Student: Which surface of the target does this antibody Fv cover?

Tutor: It covers a patch of strands and adjoining loops, rich in acidic residues and threonines, on the dihydrolipoamide succinyltransferase component (E2) from Gammaproteobacteria. All the structures and binding outcomes we discuss are computed, not measured.

Student: Here is the target: MSSVDILVPDLPESVADATVATWHKKPGDAVVRDEVLVEIETDKVVLEVPASADGILDAVLEDEGTTVTSRQILGRPA

And here is the starting design: VH: QVQLVQSGAEVKKPGASVKVSCKAFGYTFTKHVIHWVRQAPGQGLEWVGWIWPKRDKTKYAQKFQGRVTMTRDTSISTAYMELSRLRSDDTAVYYCARKSDIPGSNAFDVWGQGTMVTVSS VL: DIQMTQSPSSVSASVGDRVTIACRASQDITNRLNWYQQRPGKAPQLLIYAASNLQSGVPSRFSGSGSGTDFTLTINSLQPEDFATYYCQQEYSSPATFGGGTKLEIK

This is the structural model for those sequences.
Amino acid sequence: MSSVDILVPDLPESVADATVATWHKKPGDAVVRDEVLVEIETDKVVLEVPASADGILDAVLEDEGTTVTSRQILGRPA
Amino acid sequence: QVQLVQSGAEVKKPGASVKVSCKAFGYTFTKHVIHWVRQAPGQGLEWVGWIWPKRDKTKYAQKFQGRVTMTRDTSISTAYMELSRLRSDDTAVYYCARKSDIPGSNAFDVWGQGTMVTVSS
Amino acid sequence: DIQMTQSPSSVSASVGDRVTIACRASQDITNRLNWYQQRPGKAPQLLIYAASNLQSGVPSRFSGSGSGTDFTLTINSLQPEDFATYYCQQEYSSPATFGGGTKLEIK
């Protein structure tokens, strides 16, 4: 399994940033490919960020309520 | 002009509760997370928690979990922090502060004037 | 939790002096370090965000530098109104944590 950082997706050009709305997983939790891990909220829409692979969520680097920008690392798998 | 205005000083006895208000002016209240930070006399700054008014979500520092409740009333652009089972070491100035409107920043760019809470027998 | 260590805890200086204040994080926090000024009896005010960017309205005599674990706040040509306590604060991870403060006294 590749260990790929969990990133904020590219935000629409009209959106400068987003806020982390909900983490569905905690450090230590098992994750399944395509499972939604975290939701981020812009002023227009909520974006879902899925797992790219099966694994264990090792760290949450940007917690709920934190403002984030495109490609910012949100978390790390083990 | 962006401003946070807090309720007045409180004197409480141990075991009581206190509720501090923080009214926002000059910006869209629901767009910014509100943080609460306290400062004991002669001491540094200590983070208590935050409330996200839009989603009514909160997070509390572990030290305060179970004793603090943060709420808001979006109709009057006001955040509240209630601290229960007060002890003498809760004596502090309590500040509300807004998360920055600079994209990508989570700095606290606007602070309320502070509310002194004194807990004494 | 990320611990933030400031030094010195206090400093006395004269108007016109250059003063530097250090802040050290217990782990790499990238540039996600903010500086606040707190004048006596007042709420803190944001001076610098993202280690080196001046908040709007902050005089150019203030500057910040550093990344990773070591950061400095510099005040060039100290003015009487700079008498205050200065705090660093990391925004890298929850909970937000502050340094212990540096009290700047003007001789």

Numbering runs sequentially along each chain, with binder residues marked VH or VL. VH K57, in CDR-H2, hydrogen-bonds to the target's T22 and A21 backbone and forms a salt bridge with E64. With VH K57R, would binding suffer?

Tutor: Yes, it is predicted to suffer. The mutant has no reliable pose, so its contacts are unknown. Arginine keeps the charge, which suggests that lysine's compact tip also matters here.

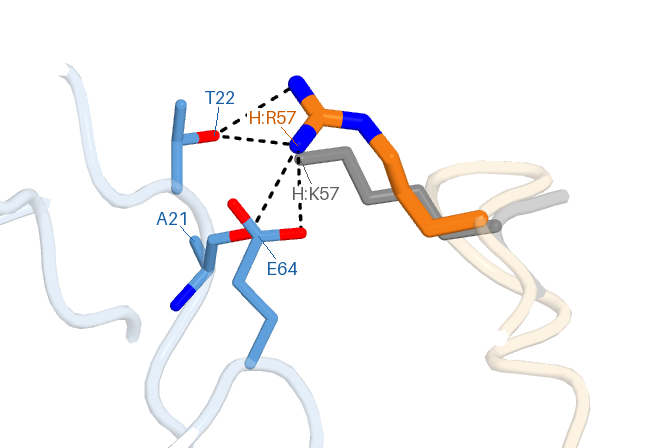
VH K57R is shown near A21, T22 and E64, with the old side chain gray, the new one orange and target residues blue. Throughout, dashed lines are the polar contacts of just the one model drawn; the description keeps to bonds found in a majority of the models.

Student: VH R55 rests against target A21 and pairs with E41. What is the effect of VH R55N together with VH K57L?

Tutor: Negative, by prediction, so the start remains our baseline. The model cannot place this mutant with confidence. Removing two positive charges beside glutamates is a plausible cause, though the blame cannot be divided between them.

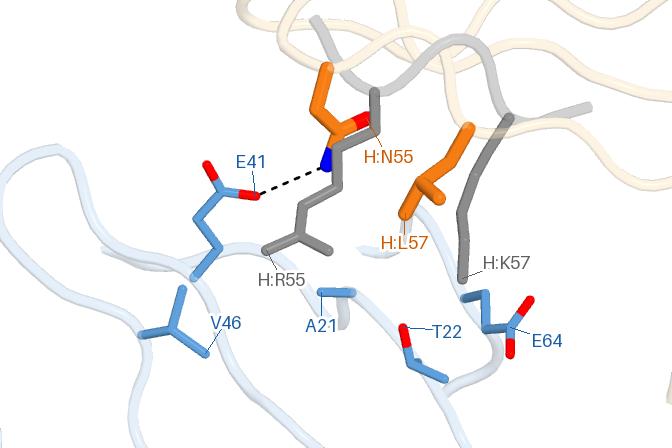
VH R55N and K57L are shown with target A21, T22, E41, V46 and E64.

Student: VL Y92, in CDR-L3, only grazes target L61 and E62. Suppose VL Y92M is introduced. What happens to binding?

Tutor: Predicted binding increases, and this becomes the baseline. Methionine just brushes L61, while VH N106 loses its packing against target T66. These contacts do not explain the gain.

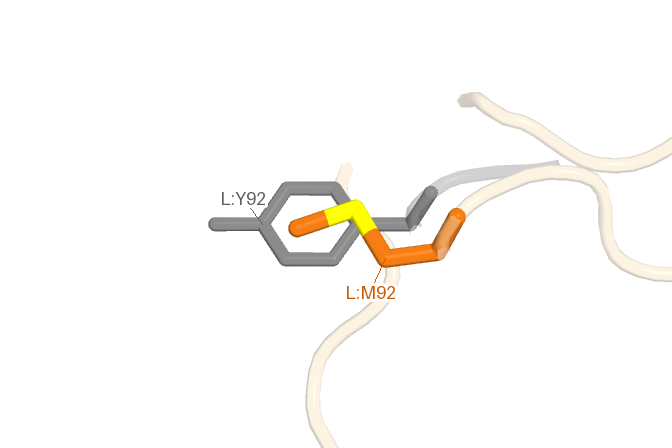
VL Y92M is shown, with no target residue close enough to draw.

Student: VH N106, in CDR-H3, lies against target T67 and hydrogen-bonds to its backbone. What is the binding outcome of VH N106T?

Tutor: A large predicted reduction, with no trustworthy pose to inspect. Threonine is shorter and branches near the main chain, so it may fail to reach the backbone that asparagine's amide engages.

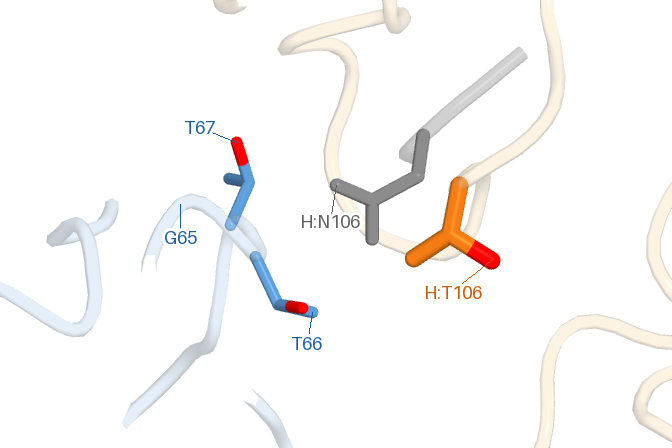
VH N106T is shown with target G65, T66 and T67.

Student: Back to VH R55, which meets target A21 and E41. Does VH R55N alone make this a better binder?

Tutor: No, the model makes it a far worse one, and its placement is uncertain. A short, neutral side chain cannot keep the salt bridge to E41, which probably accounts for much of the loss.

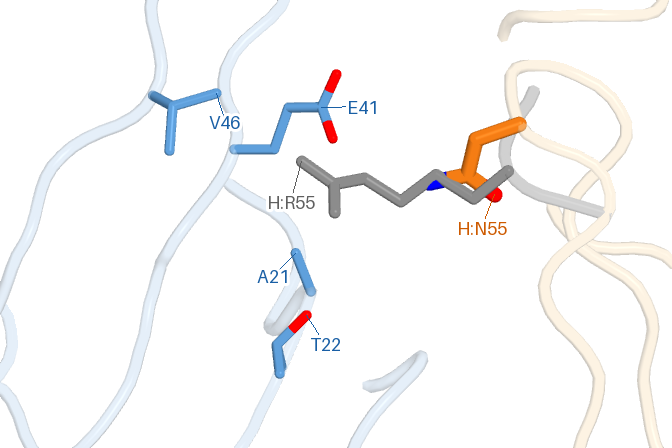
VH R55N is shown with target A21, T22, E41 and V46.

Student: VH K99, in CDR-H3, touches target T67 and hydrogen-bonds to it. Assess whether VH K99R damages binding.

Tutor: It doesn't; predicted binding improves greatly, and the mutation joins the baseline. Arginine hydrogen-bonds to target T66 and the E64 backbone, and the pose shifts. VH W50 gains packing and a hydrogen bond with D63 but leaves G65. VH W52 gains contact with E64, and both it and VH K54 stop packing against E41. Arginine's broad, multi-donor tip may support this new seating.

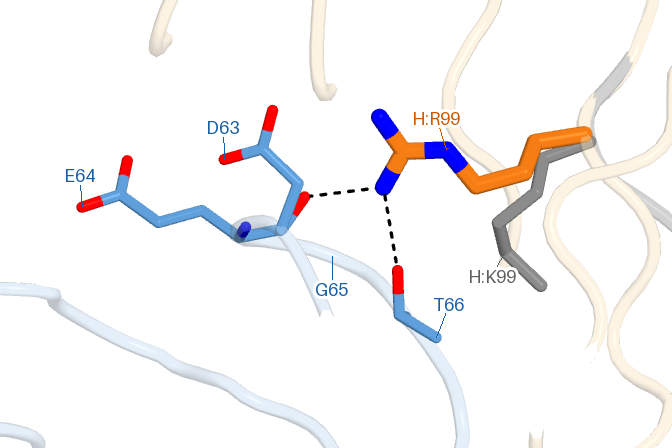
VH K99R is shown with target D63, E64, G65 and T66, the old binder laid onto the new pose.

Student: VH D101 has only glancing contact with target T67. If VH D101N were made, would binding suffer?

Tutor: No, it is expected to hold steady, and the baseline stays. Asparagine touches T67 just as lightly, and VH R55 loses its packing on A21. The charge at this peripheral position seems to matter little.

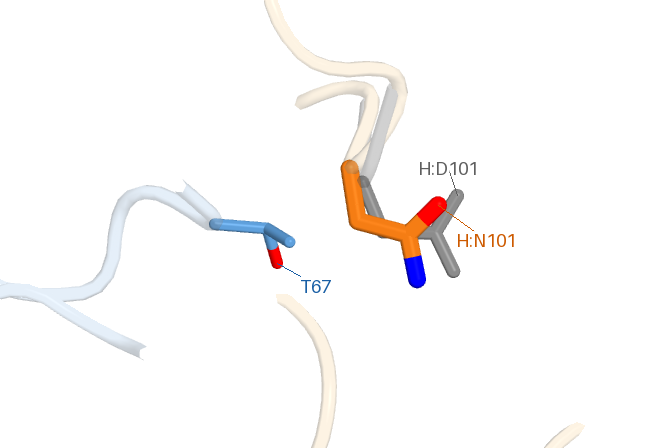
VH D101N is shown beside target T67.

Student: VH R99 now bonds to target T66 and the E64 backbone. What is the effect of VH R99E?

Tutor: Negative, and strongly so in the prediction. No dependable pose emerges. Glutamate cannot donate those hydrogen bonds, and the target's nearby D63 and E64 would probably repel it.

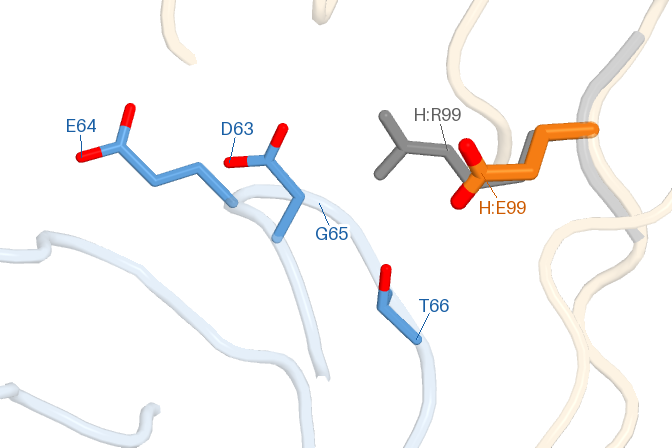
VH R99E is shown with target D63, E64, G65 and T66, the mutant laid onto the earlier design's pose.

Student: VH P103, in CDR-H3, sits against target T67, V68 and T69. What happens to binding with VH P103Q?

Tutor: Modelled binding decreases. Glutamine only skims T69 and Q72. Proline's ring probably provides a snug contact, and it may also hold the loop in shape.

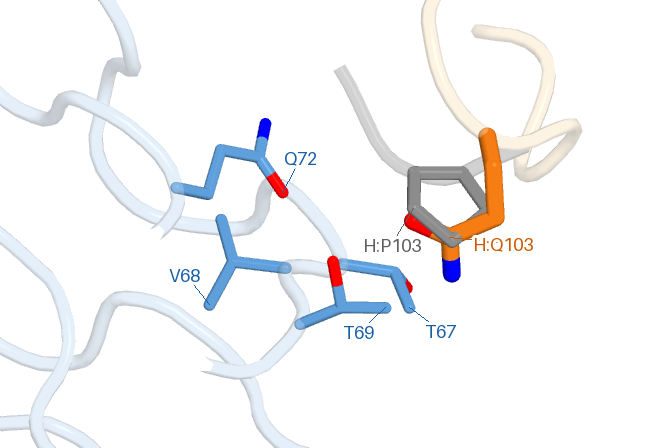
VH P103Q is shown with target T67, V68, T69 and Q72.

Student: VH W50, in CDR-H2, lies against target D63 and E64 and hydrogen-bonds to D63. VH R99 still bonds to T66 and the E64 backbone. What is the outcome of VH W50R with VH R99K?

Tutor: A predicted improvement, and both are carried forward. VH R50 forms salt bridges with D63 and E64, while VH K99 keeps a hydrogen bond to T66. VH R55 loses its packing on A21, and VH N106 its bond to T66. With lysine restored, this design differs from the earlier VL Y92M baseline only by VH W50R, so that mutation earns the gain over that design. It likely helps by placing a positive charge against adjacent carboxylates.

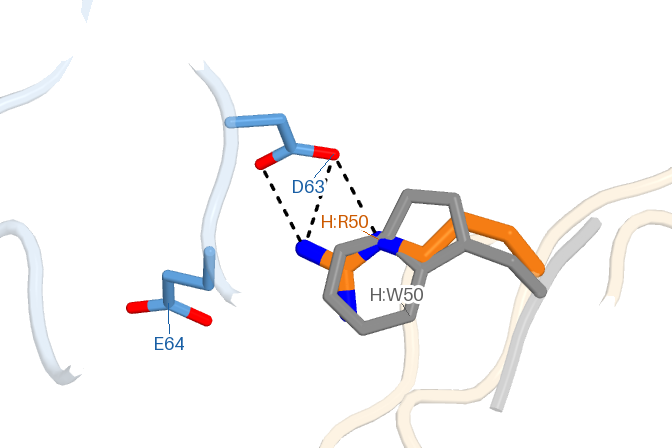
VH W50R is shown with target D63 and E64.

Student: In this baseline, VH N106 hydrogen-bonds to target E62. Does VH N106Q make a better binder?

Tutor: No, a worse one, as computed. Glutamine bonds instead to T66 and the backbones of L61 and D63, while VH K99 gains packing on T66 and VH P103 on V68. The contacts do not readily explain the loss, but they show that extra hydrogen bonds are no guarantee of improvement.

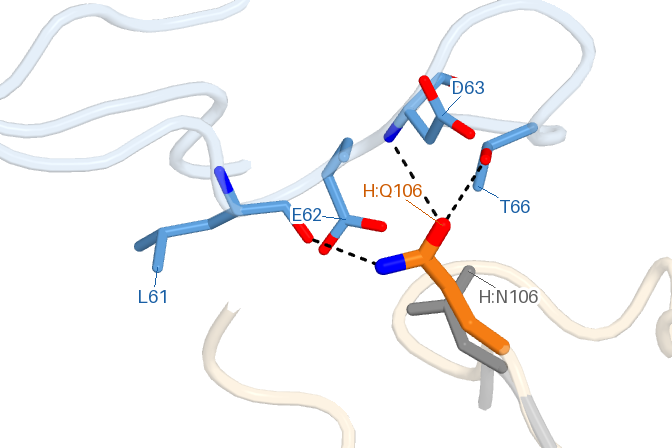
VH N106Q is shown with target L61, E62, D63 and T66.

Student: VH D101 still scarcely reaches target T67. Assess whether VH D101N damages binding on this baseline.

Tutor: It doesn't; predicted binding is stable, and aspartate is kept. Asparagine again makes only marginal contact with T67, so the charge appears dispensable in both settings.

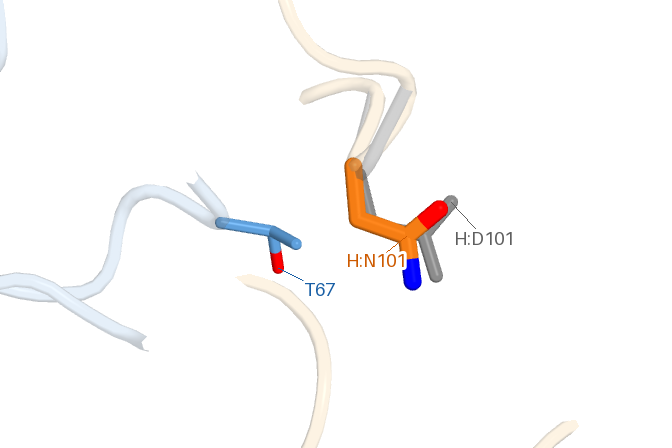
VH D101N is shown next to target T67.

Student: VH K59, in CDR-H2, forms a salt bridge with target D63. Would binding suffer with VH K59E?

Tutor: Yes, it is predicted to suffer badly. Glutamate puts a negative charge close to D63, and VH R50 loses its salt bridge to E64. Turning attraction into repulsion seems to disturb the neighbouring pairing too.

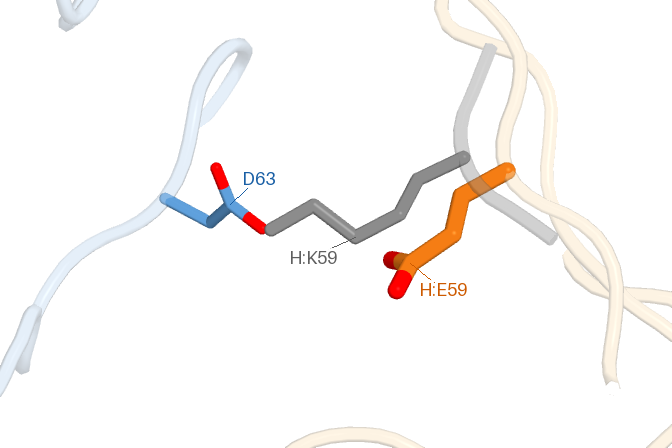
VH K59E is shown beside target D63.

Student: VH R55 pairs with target E41, and VH K57 holds T22, E64 and the A21 backbone. What is the effect of VH R55Y plus VH K57N?

Tutor: Negative, by a large predicted margin. Tyrosine lies against E41 and hydrogen-bonds to it, and asparagine hydrogen-bonds to E64. Target T66 also gains packing from VH K99 and a bond from VH N106. These neutral contacts apparently cannot replace the salt bridges and lysine's other bonds, though neither mutation is tested alone.

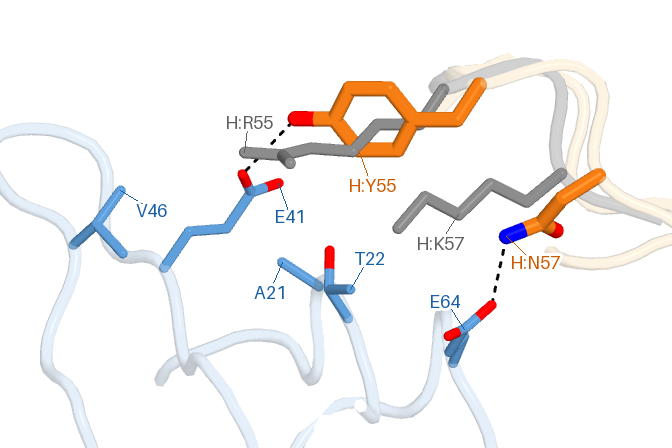
VH R55Y and K57N are shown with target A21, T22, E41, V46 and E64.

Student: VL T30, in CDR-L1, lightly touches target R76. If VL T30D goes in, what happens to binding?

Tutor: Predicted binding stays put, and so does the baseline. Aspartate does form a salt bridge with R76. At the rim of the interface, that pairing may only repay the cost of displacing water from the charges.

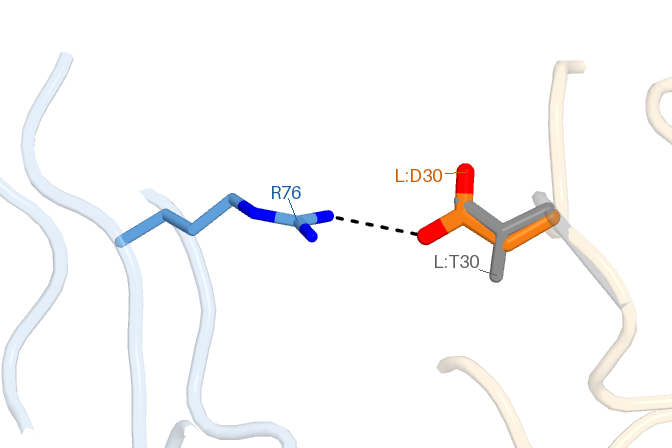
VL T30D is shown beside target R76.

Student: VH R55 still has its salt bridge to target E41. What is the binding outcome of VH R55L?

Tutor: A reduction, according to the model. Leucine makes only faint contact with A21 and offers E41 no partner. As with the other replacements here, the missing positive charge is the likely reason.

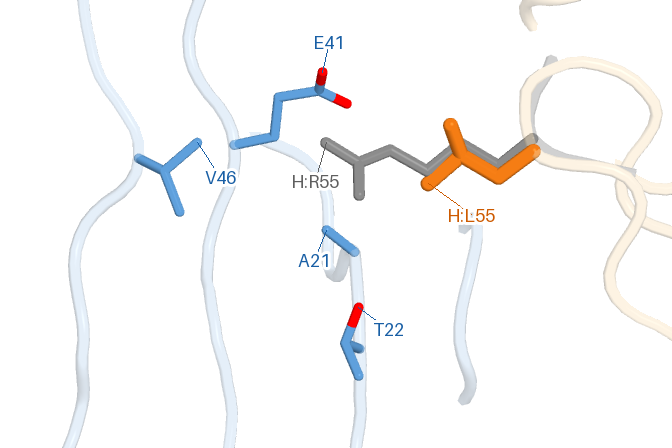
VH R55L is shown with target A21, T22, E41 and V46.

Student: Which design ranks best overall?

Tutor: The one carrying VH W50R and VL Y92M, with VH position 99 back at lysine. It is predicted to bind far better than the start, and its interface is modelled with confidence. Its sequence is: VH: QVQLVQSGAEVKKPGASVKVSCKAFGYTFTKHVIHWVRQAPGQGLEWVGRIWPKRDKTKYAQKFQGRVTMTRDTSISTAYMELSRLRSDDTAVYYCARKSDIPGSNAFDVWGQGTMVTVSS VL: DIQMTQSPSSVSASVGDRVTIACRASQDITNRLNWYQQRPGKAPQLLIYAASNLQSGVPSRFSGSGSGTDFTLTINSLQPEDFATYYCQQEMSSPATFGGGTKLEIK

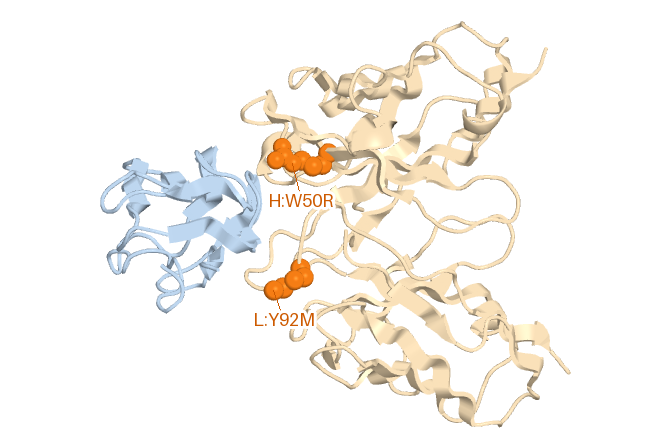
The whole final complex is shown with the target pale blue, the binder pale orange and the side chains that differ from the start as orange spheres.

Student: So what does this target want from a binder?

Tutor: The predictions favor positive side chains facing its acidic residues. In CDR-H2, VH R50 pairs with D63 and E64, VH K59 with D63, VH K57 with E64, and VH K54 and R55 with E41. VL R32 adds a bridge to E62. Among these charges, VH W52 lays a broad aromatic face on the target, though it, VH K54 and VL R32 are never varied.

In CDR-H3, they favor a positive hydrogen-bond donor at VH 99. Arginine leads when VH 50 is tryptophan, and arginine at both positions is untested. They also favor proline at VH 103 against target T69, asparagine at VH 106, and methionine over tyrosine at VL 92 beside target L61.

They disfavor glutamate at VH 59 or 99, neutral replacements for VH R55, and even similar-looking swaps at VH K57 and N106. Changing the charge at the edges, at VH 101 or VL 30, brings no clear predicted benefit.